Study guide: side-chain replacements in a helical binder for a cullin N-terminal domain-containing protein

The target is a cullin N-terminal domain-containing protein from Adineta steineri.
Target sequence: MVLHKHGQTLYENTRELILEHLVEKVRRRLAGLSSTEFLVTLKQIWNDYERSMVMIPCILMYMDRVYVLEQKLEPVCDLGLRLFRENIILFWTAREYFNNALREMMTRERHGEILDRTTINDISLMLTKLKINEADFYDEDLQTWCVQ
Starting binder sequence: SLEELERELAKLQKKLFKIIIEMAKSGGDEEHLEYFKEFKKKLKKAFKEVRENLKELDSETREFVKKIYGKYQKKFIEEVEEFKEEIKKKKKK

Folding the sequences together gives this model.
């Protein structure tokens, strides 16, 4: 039974479909958003994406039982996180949009507005899970304000 | 729609269980039978978790997951059918 070739092809197809989703859907949802909308939308996209990366291997692992010993592949969950990091967070001006949104929130707080920091905290957790150094991602003037 | 995706998952689950049973029969001993009982039980739990998580996803992400599962179902079924035809040719000989 030639199942080694079958497993490799399915893994490659999974990677291609993940890339298609990130490039054709996620990037487009984030494009053209206001600074206010960007952080909330990114958090929503990340929550759904992270959940999908847990779900996809649940079914696929049944197919690995016969051929898993012959394959040394990056787990699909880890592949998905790496592709999100490379194609969404680090690919285009997400850093600029993120920092602009934070700067707007900081200005509002300085003028006396009480802010809900839940989204900022969730984004910070996302960056940690994606192995992105927050100090490199936040502009210098924002780093102290965000750590509060 | 969520209903359509749940029907597609049920179809996938049914097809995978049928294939697993057919492969188990080719092994033919009691230890293989017990292995497949355990594996089927784990896969049933996995499908239950998938259906529960689908409720939490937006429609765009549901379509993304549907594409991945559909691709695997189609390709896996094609290769199993090719394998069955090869076995039939060998037995007929």
């Amino acid at each position: 039974m030639v199942l080694h070739k079958h497993g490799q092809t399915l893994y490659e197809n999974t990677r291609e479909l993940i890339l298609e989703h990130l490039v054709e859907k996620v990037r487009r949802r984030l494009a053209g958003l206001s600074s206010t909308e960007f952080l909330v939308t990114l958090k929503q996209i990340w929550n759904d994406y992270e959940r999908s990366m847990v779900m996809i291997p649940c079914i696929l692992m049944y197919m690995d039982r016969v051929y898993v010993l012959e394959q040394k592949l990056e787990p699909v969950c880890d592949l998905g996180l790496r592709l999100f990091r490379e194609n969404i967070i680090l690919f285009w001006t997400a850093r600029e949009y993120f920092n602009n949104a934070l700067r707007e929130m900081m200005t509002r707080e300085r003028h006396g507005e009480i802010l809900d920091r839940t989204t900022i905290n969730d984004i910070s957790l996302m960056l940690t899970k994606l192995k992105i150094n927050e100090a490199d991602f936040y502009d210098e003037d924002l780093q102290t304000w965000c750590v509060q | 729609s969520l209903e359509e995706l749940e029907r597609e998952l049920a179809k996938l689950q049914k097809k995978l269980f049928k294939i697993i049973i057919e492969m188990a029969k080719s092994g033919g001993d009691e230890e293989h039978l017990e292995y497949f009982k355990e594996f089927k039980k784990k896969l049933k739990k996995a499908f239950k978790e998938v259906r529960e998580n689908l409720k939490e996803l937006d429609s765009e992400t549901r379509e993304f997951v549907k594409k991945i599962y559909g691709k695997y179902q189609k390709k896996f079924i094609e290769e199993v059918e090719e394998f069955k035809e090869e076995i039939k040719k060998k037995k007929k000989k």
All structures here are computed, and the effect of each sequence change is inferred from how a structure prediction model scores the interface, not from any measurement.

1. Problem: A mutant of the starting binder carries N53Y in helix 2 and F64V in helix 3. How does the predicted binding change? Solution: The mutant is predicted to bind much more weakly, so the starting design remains the best design so far. There, N53 hydrogen-bonds to the target's R51 and touches M55, while F64 rests against the target's I18, H21, S52, M53 and I56. With both replacements the model finds no placement it trusts, so no new contacts can be read. Valine's smaller greasy surface may be part of the cost, but the two replacements are not separated.

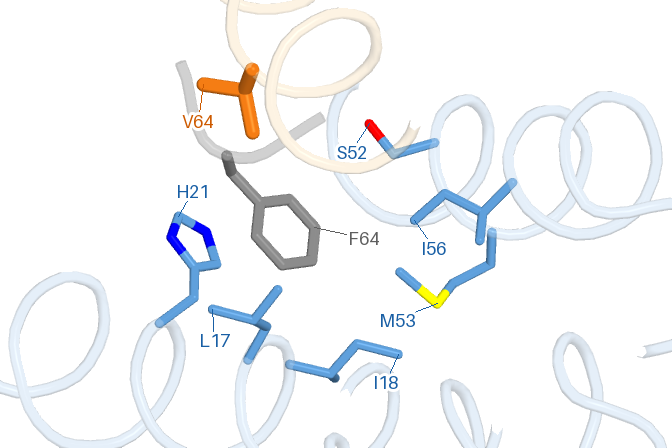
Close-up of F64V, with the old side chain in gray, the new one in orange and the target's L17, I18, H21, S52, M53 and I56 in blue. The close-ups each come from a single predicted structure, whose polar contacts are dashed; some don't hold up in repeat predictions, and the text doesn't count them.

2. Problem: The next mutant combines I20T in helix 1 with E56D in helix 2. Is the pair helpful, harmless or harmful? Solution: It is predicted to be harmful, and neither replacement is kept. E56 lies against the target's R51, and D56 forms a salt bridge with that same arginine. I20 has no steady contact, and T20 only grazes Y62. Meanwhile the whole binder shifts: N53 loses R51, F39 loses Y62 and A46 loses C58, while L2, L9 and F17 pick up M55, C58 and V66. The new salt bridge apparently does not make up for the shift, whose cause the contacts do not reveal.

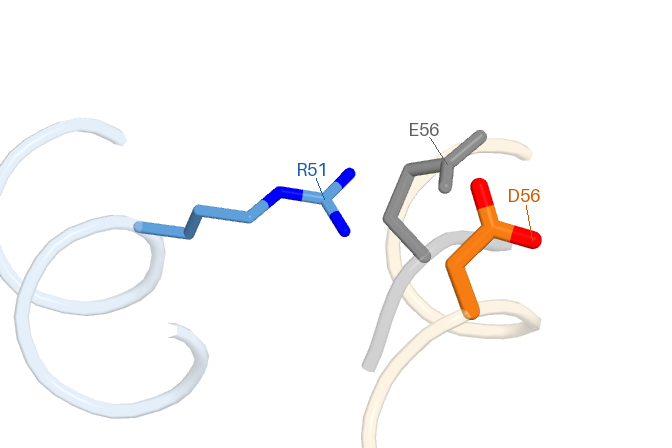
Close-up of E56D beside the target's R51.

3. Problem: E56M in helix 2 is paired with F76L in helix 3. What happens to the modelled interaction? Solution: It gets stronger, and both replacements are carried forward in a new best design so far. M56 still lies against the target's R51, as E56 did. At position 76, phenylalanine touches M63, whereas leucine touches L3. Leucine keeps this position greasy, which probably suits L3, but such small changes in contact do not fully explain the gain or show which replacement brings it.

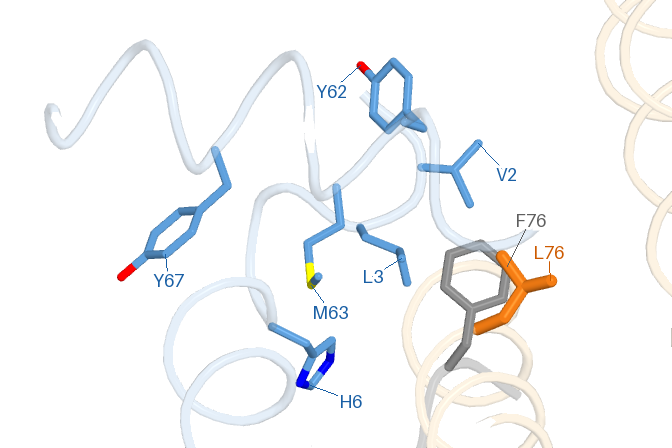
Close-up of F76L near the target's V2, L3, H6, Y62, M63 and Y67.

4. Problem: Two helix 3 positions change together, F64E and E79T. Does the best design so far tolerate them? Solution: No: the mutant is predicted to bind much more weakly, and both replacements are dropped. F64 sits against the target's L17, I18, H21, S52, M53 and I56. The side chain of E79 hydrogen-bonds to the backbone of L3 and H4 and also touches L3 and H6. The model cannot place the mutant with confidence. A likely reason is that E64 would bring a charge into a mostly greasy site, though E79T may contribute.

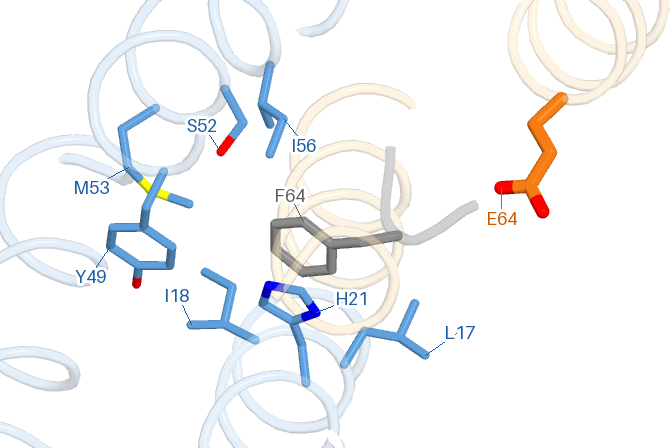
Close-up of F64E, laid onto the earlier design's pose, with the target's L17, I18, H21, Y49, S52, M53 and I56.

5. Problem: A46E in helix 2 comes with E78V in helix 3. Is the pair expected to help or hurt? Solution: It is expected to hurt, so A46 and E78 stay. E46 keeps alanine's contact with the target's C58 and adds a salt bridge with R65, while V78 grazes H6 just as E78 did. Elsewhere, Y69 loses its contact with I56 and E82 loses its hydrogen bond to H6. Those losses may outweigh the added charge pair, but nothing here shows which replacement causes them.

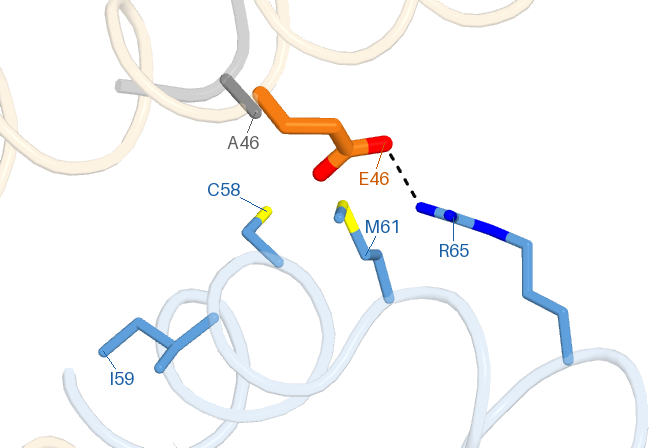
Close-up of A46E near the target's C58, I59, M61 and R65.

6. Problem: Helix 2 receives F39V and K42E. Which way does the prediction move? Solution: Hardly at all; the pair is predicted to be harmless, and the best design so far is left unchanged. F39 has no steady target contact in that design, while V39 touches the target's Y62. K42 only grazes M61, and E42 forms a salt bridge with R65. Y72 also gains M63. The opposite charges of E42 and R65 explain their pairing, but the pairing seems to add little overall.

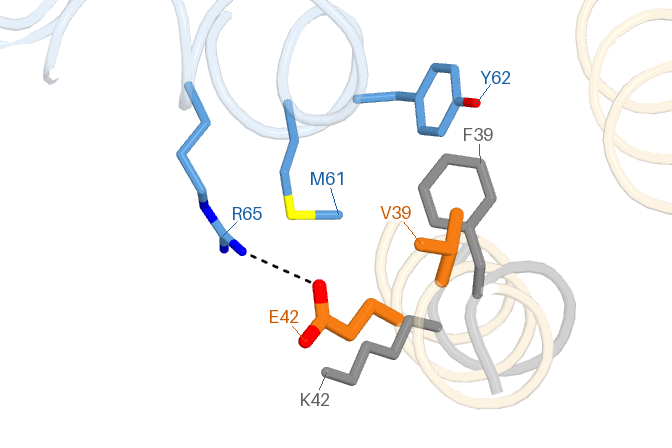
Close-up of K42E and F39V near the target's M61, Y62 and R65.

7. Problem: A46F in helix 2 is tried with E79L in helix 3. What is the predicted effect? Solution: The modelled interaction gets much weaker, and neither replacement is kept. A46 touches the target's C58, while F46 touches I59 instead. L79 still touches H6 but loses L3 and the hydrogen bonds that E79 makes to the backbone of L3 and H4, probably because a leucine side chain cannot form them. N53 also lets go of R51 and M55. New contacts from E6 to C58, from L9 to I59 and from Q13 to the backbone of Y62 do not compensate.

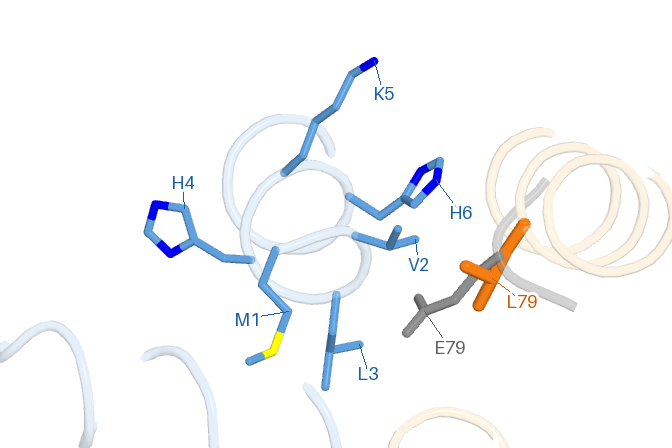
Close-up of E79L near the target's M1, V2, L3, H4, K5 and H6.

8. Problem: K42E in helix 2 returns, now with E60D in helix 3. Does predicted binding shift? Solution: It stays about level, so the best design so far is kept as it was. E42 touches the target's M61 and forms a salt bridge with R65. E60 touches K25 and forms a salt bridge with R29, whereas D60 merely grazes H21, K25 and R29, perhaps because aspartate has the same charge on a shorter side chain. F36 gains M1 and F83 gains V2, while Y69 loses I56, so gains and losses may cancel.

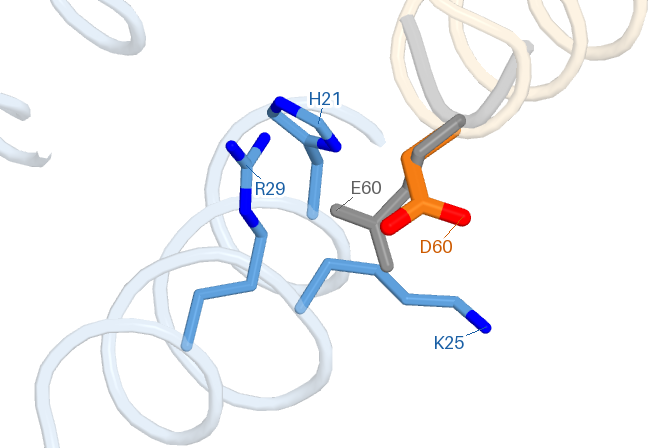
Close-up of E60D near the target's H21, K25 and R29.

9. Problem: The mutant carries N53D in helix 2 and F64L in helix 3. Does it bind more tightly or more weakly? Solution: Neither, by prediction: the two designs come out about equal, and the replacements are not carried forward. D53 still touches the target's R51 and M55, trading a hydrogen bond to R51 for a salt bridge. L64 keeps L17, I18 and H21 but gives up S52, M53 and I56, while I68 gains T14. Leucine is smaller than phenylalanine yet still greasy, which may be why the change is tolerated.

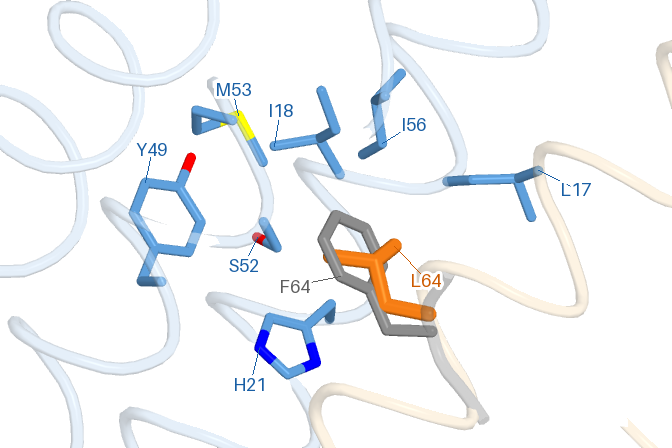
Close-up of F64L near the target's L17, I18, H21, Y49, S52, M53 and I56.

10. Problem: F64L is now joined by K75T, also in helix 3. What is the predicted result? Solution: This mutant is predicted to bind more tightly, and it becomes the best design so far with both replacements. L64 again keeps the target's L17, I18 and H21 while losing S52, M53 and I56. T75 keeps K75's contact with H6 but not the one with T9. Around them, E60 now touches R29, V65 touches I56 and I68 touches T14. The smaller leucine may give its neighbours room to settle, but the share due to K75T is unknown.

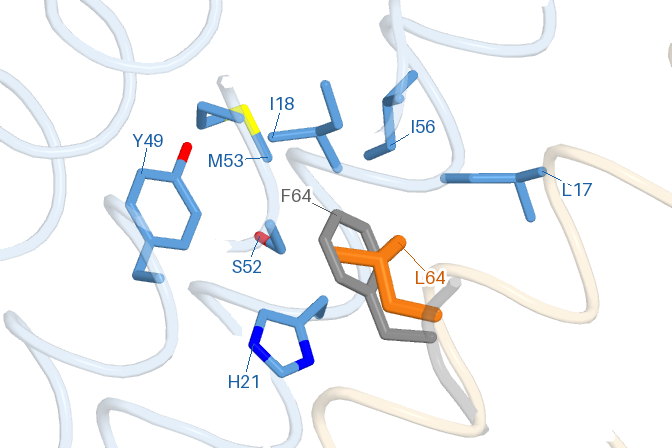
Close-up of F64L, the replacement made together with K75T, near the target's L17, I18, H21, Y49, S52, M53 and I56.

11. Problem: A46W in helix 2 is combined with L64R in helix 3. Helpful, harmless or harmful? Solution: Very harmful, by prediction, and A46 and L64 both stay. A46 touches the target's C58, and L64 sits against L17, I18 and H21. No confident placement emerges for the mutant. Arginine's charge is probably unwelcome beside greasy L17 and I18, but the bulky W46 could be equally to blame.

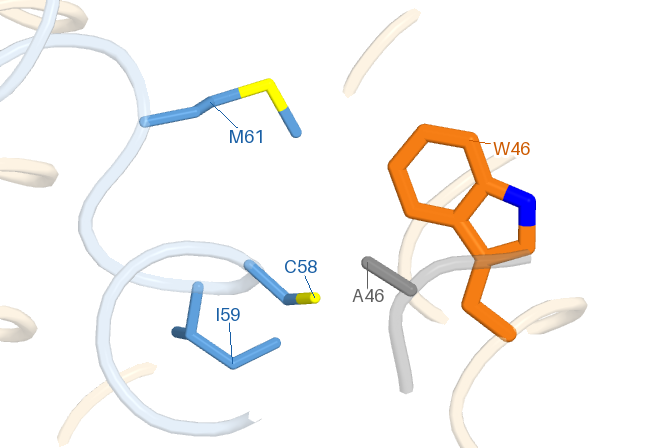
Close-up of A46W, laid onto the earlier design's pose, near the target's C58, I59 and M61.

12. Problem: Two tyrosines enter, F47Y in helix 2 and E79Y in helix 3. How does the mutant compare? Solution: It is predicted to bind more weakly, so it is set aside. Y47 holds on to the target's I59, as F47 did. Y79 still touches L3 and H6 but lacks E79's hydrogen bonds to the backbone of K5 and H6, a loss that may matter. The binder also shifts: N53 parts from R51 and M55, while L2, E6 and Q13 gain M55, C58 and M61.

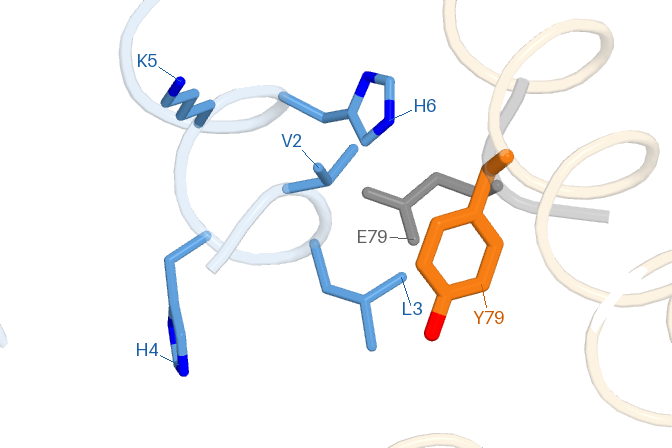
Close-up of E79Y near the target's V2, L3, H4, K5 and H6.

13. Problem: Helix 3 takes K67G and L76R together. What becomes of the interaction? Solution: The modelled interaction gets weaker, and neither replacement is carried forward. K67 touches the target's L17, which G67 barely reaches. L76 touches L3, whereas R76 hydrogen-bonds to L3's backbone, touches M63 and forms a salt bridge with D64. F39 and K42 gain M63 and Y62, but L43 loses M61, and Y72 and E79 lose hydrogen bonds to the backbone of I59 and K5. Glycine has no side chain and tends to loosen helices, a plausible cost that R76's new bonds do not cover.

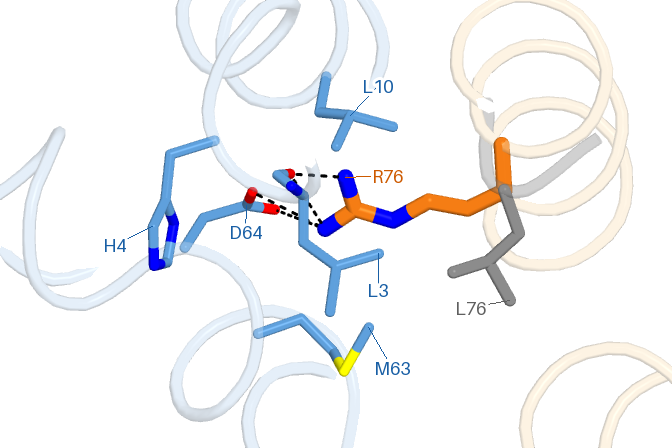
Close-up of L76R near the target's L3, H4, L10, M63 and D64.

14. Problem: Two greasy residues are exchanged for other greasy ones, L16M in helix 1 and V50I in helix 2. Does it matter? Solution: Yes, it is expected to hurt, and the best design so far stands. I50 keeps V50's contacts with the target's M55 and I59, while M16 loses the light brush L16 has with I59. Nearby, F47 loses I59, N53 loses its hydrogen bond to R51 and E60 no longer touches R29. Isoleucine's slightly larger size might disturb helix 2, but the direct contacts alone do not explain the drop.

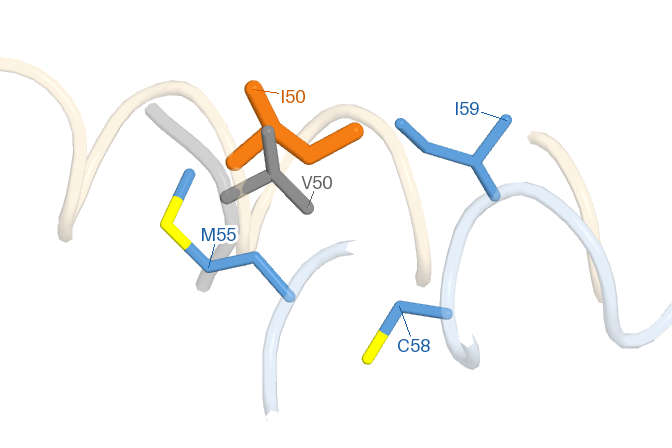
Close-up of V50I near the target's M55, C58 and I59.

15. Problem: L54E near the end of helix 2 is paired with G70I in helix 3. Better or worse? Solution: The pair is predicted to be helpful, and both replacements join the best design so far. L54 touches the target's M55, which E54 barely reaches, and neither G70 nor I70 has a steady target contact. Y35 gains V2 and L3, and F39 gains L3, while L43 loses M61, F47 loses I59 and N53 loses its hydrogen bond to R51. Removing a glycine may steady helix 3, though the contacts cannot confirm it.

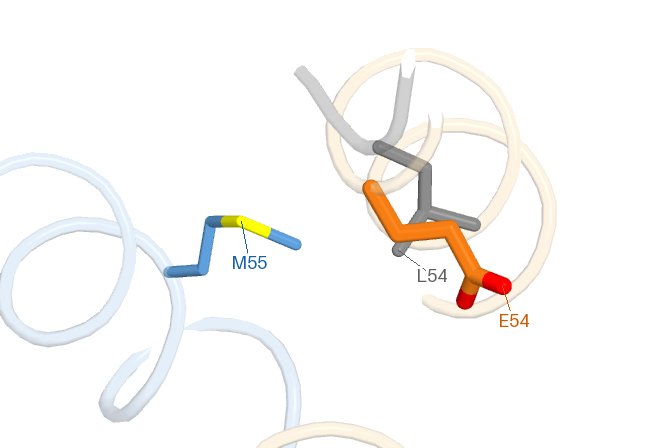
Close-up of L54E near the target's M55.

16. Problem: Two larger residues are cut back to alanine, F36A in helix 2 and L64A in helix 3. What does the model expect? Solution: It expects much weaker binding, so F36 and L64 remain. F36 touches the target's V2 and L3, and A36 touches nothing steadily. L64 rests on L17, I18 and H21, of which A64 keeps only H21. Y35 also loses V2 and L3, and F39 loses M61, while L57 gains S52 and L76 gains L3. Alanine is probably too small to fill either place.

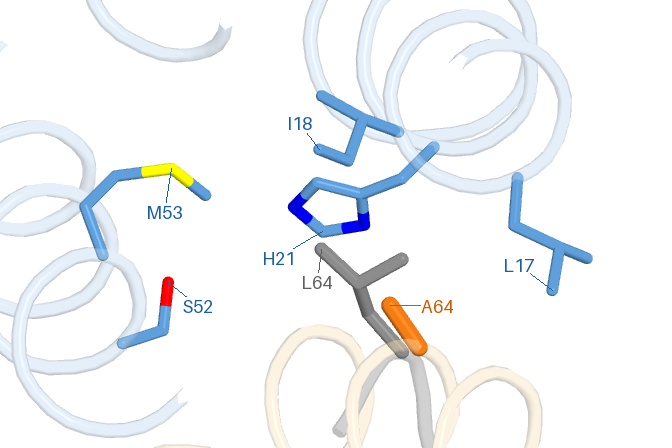
Close-up of L64A near the target's L17, I18, H21, S52 and M53.

17. Problem: I68N and E82R both fall in helix 3. Can the design absorb them? Solution: Apparently not: the mutant is predicted to bind much more weakly, and both are rejected. I68 touches the target's T14, L17 and I56, and E82 hydrogen-bonds to H6. The mutant has no placement the model trusts. Asparagine is polar and likely fits poorly beside L17 and I56, but E82R may share the blame.

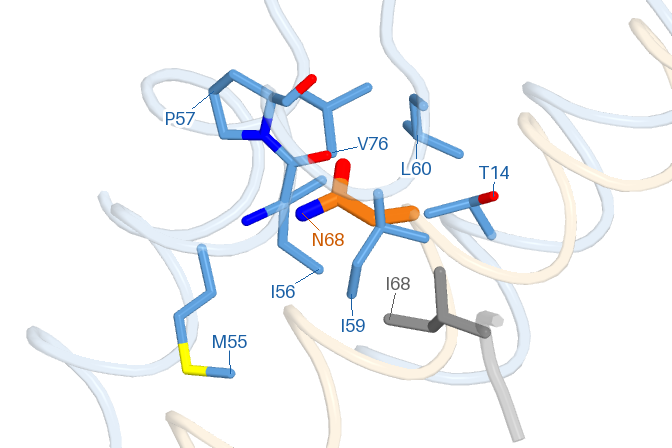
Close-up of I68N, laid onto the earlier design's pose, near the target's T14, M55, I56, P57, I59, L60 and V76.

18. Problem: L57H lies in the loop between helices 2 and 3, and E86W lies far along helix 3. What do they do to predicted binding? Solution: They weaken it greatly, and the best design so far is retained. L57 touches the target's D48, R51 and M55, while H57 keeps only a hydrogen bond from its own backbone to D48. E86 forms a salt bridge with K5, which uncharged W86 cannot replace, a likely part of the loss. F39 loses L3 and M61, and A46 loses M61. Gains by E49, M56 and V65, at C58, S52 and I56, do not rescue the mutant.

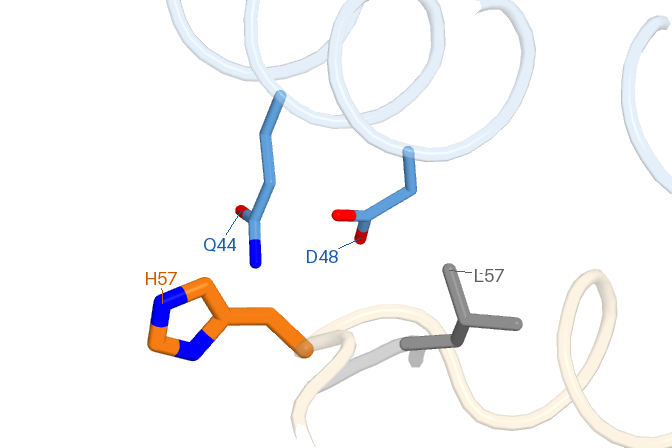
Close-up of L57H, with the old binder laid onto the new pose, near the target's Q44 and D48.

The overall best design therefore carries L54E, E56M, F64L, G70I, K75T and F76L, and is predicted to bind much more tightly than the starting design.
Final binder sequence: SLEELERELAKLQKKLFKIIIEMAKSGGDEEHLEYFKEFKKKLKKAFKEVRENEKMLDSETRELVKKIYIKYQKTLIEEVEEFKEEIKKKKKK

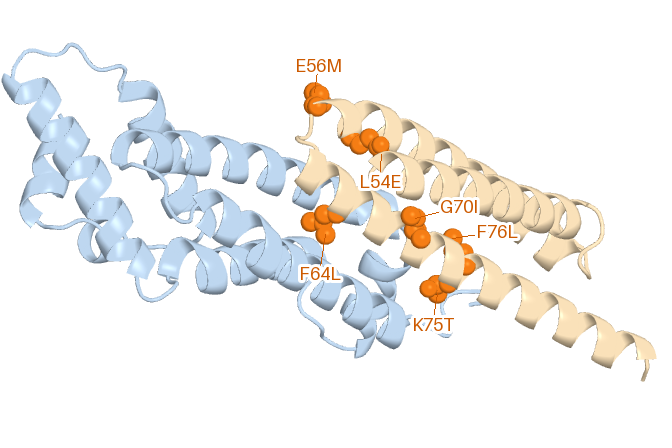
The whole final complex, with the target in pale blue, the binder in pale orange and the side chains that differ from the start as orange spheres.

What does this target want from a binder? The predictions favor a greasy core in helix 3. Position 64 meets the target's L17, I18 and H21 and does best with leucine; every mutant with valine, alanine, glutamate or arginine there fares much worse, though always alongside a second replacement. I68, beside T14, L17 and I56, also looks best left greasy.

The target's first six residues favor a mixed surface. Y35 and F36 cover V2 and L3, while E79 hydrogen-bonds to the backbone nearby, and threonine, leucine and tyrosine at 79 all appear in weaker mutants. E82 and E86 supply partners for H6 and K5. At 76, leucine is favored over arginine, with some doubt because K67G came along with the arginine.

Around D48, R51 and M55, the predictions favor a greasy L57. Position 53 accepts asparagine or aspartate, while tyrosine appears only in a failed pair. Position 56 favors methionine over aspartate. Position 46 seems to want small alanine, since glutamate, phenylalanine and tryptophan all accompany losses. Acidic D58 and E60 suit R29, and E60D seems harmless.

Above all, the predictions advise against putting charge or polarity into the greasy core, shrinking its side chains to alanine, or counting on a new salt bridge to repay contacts lost elsewhere.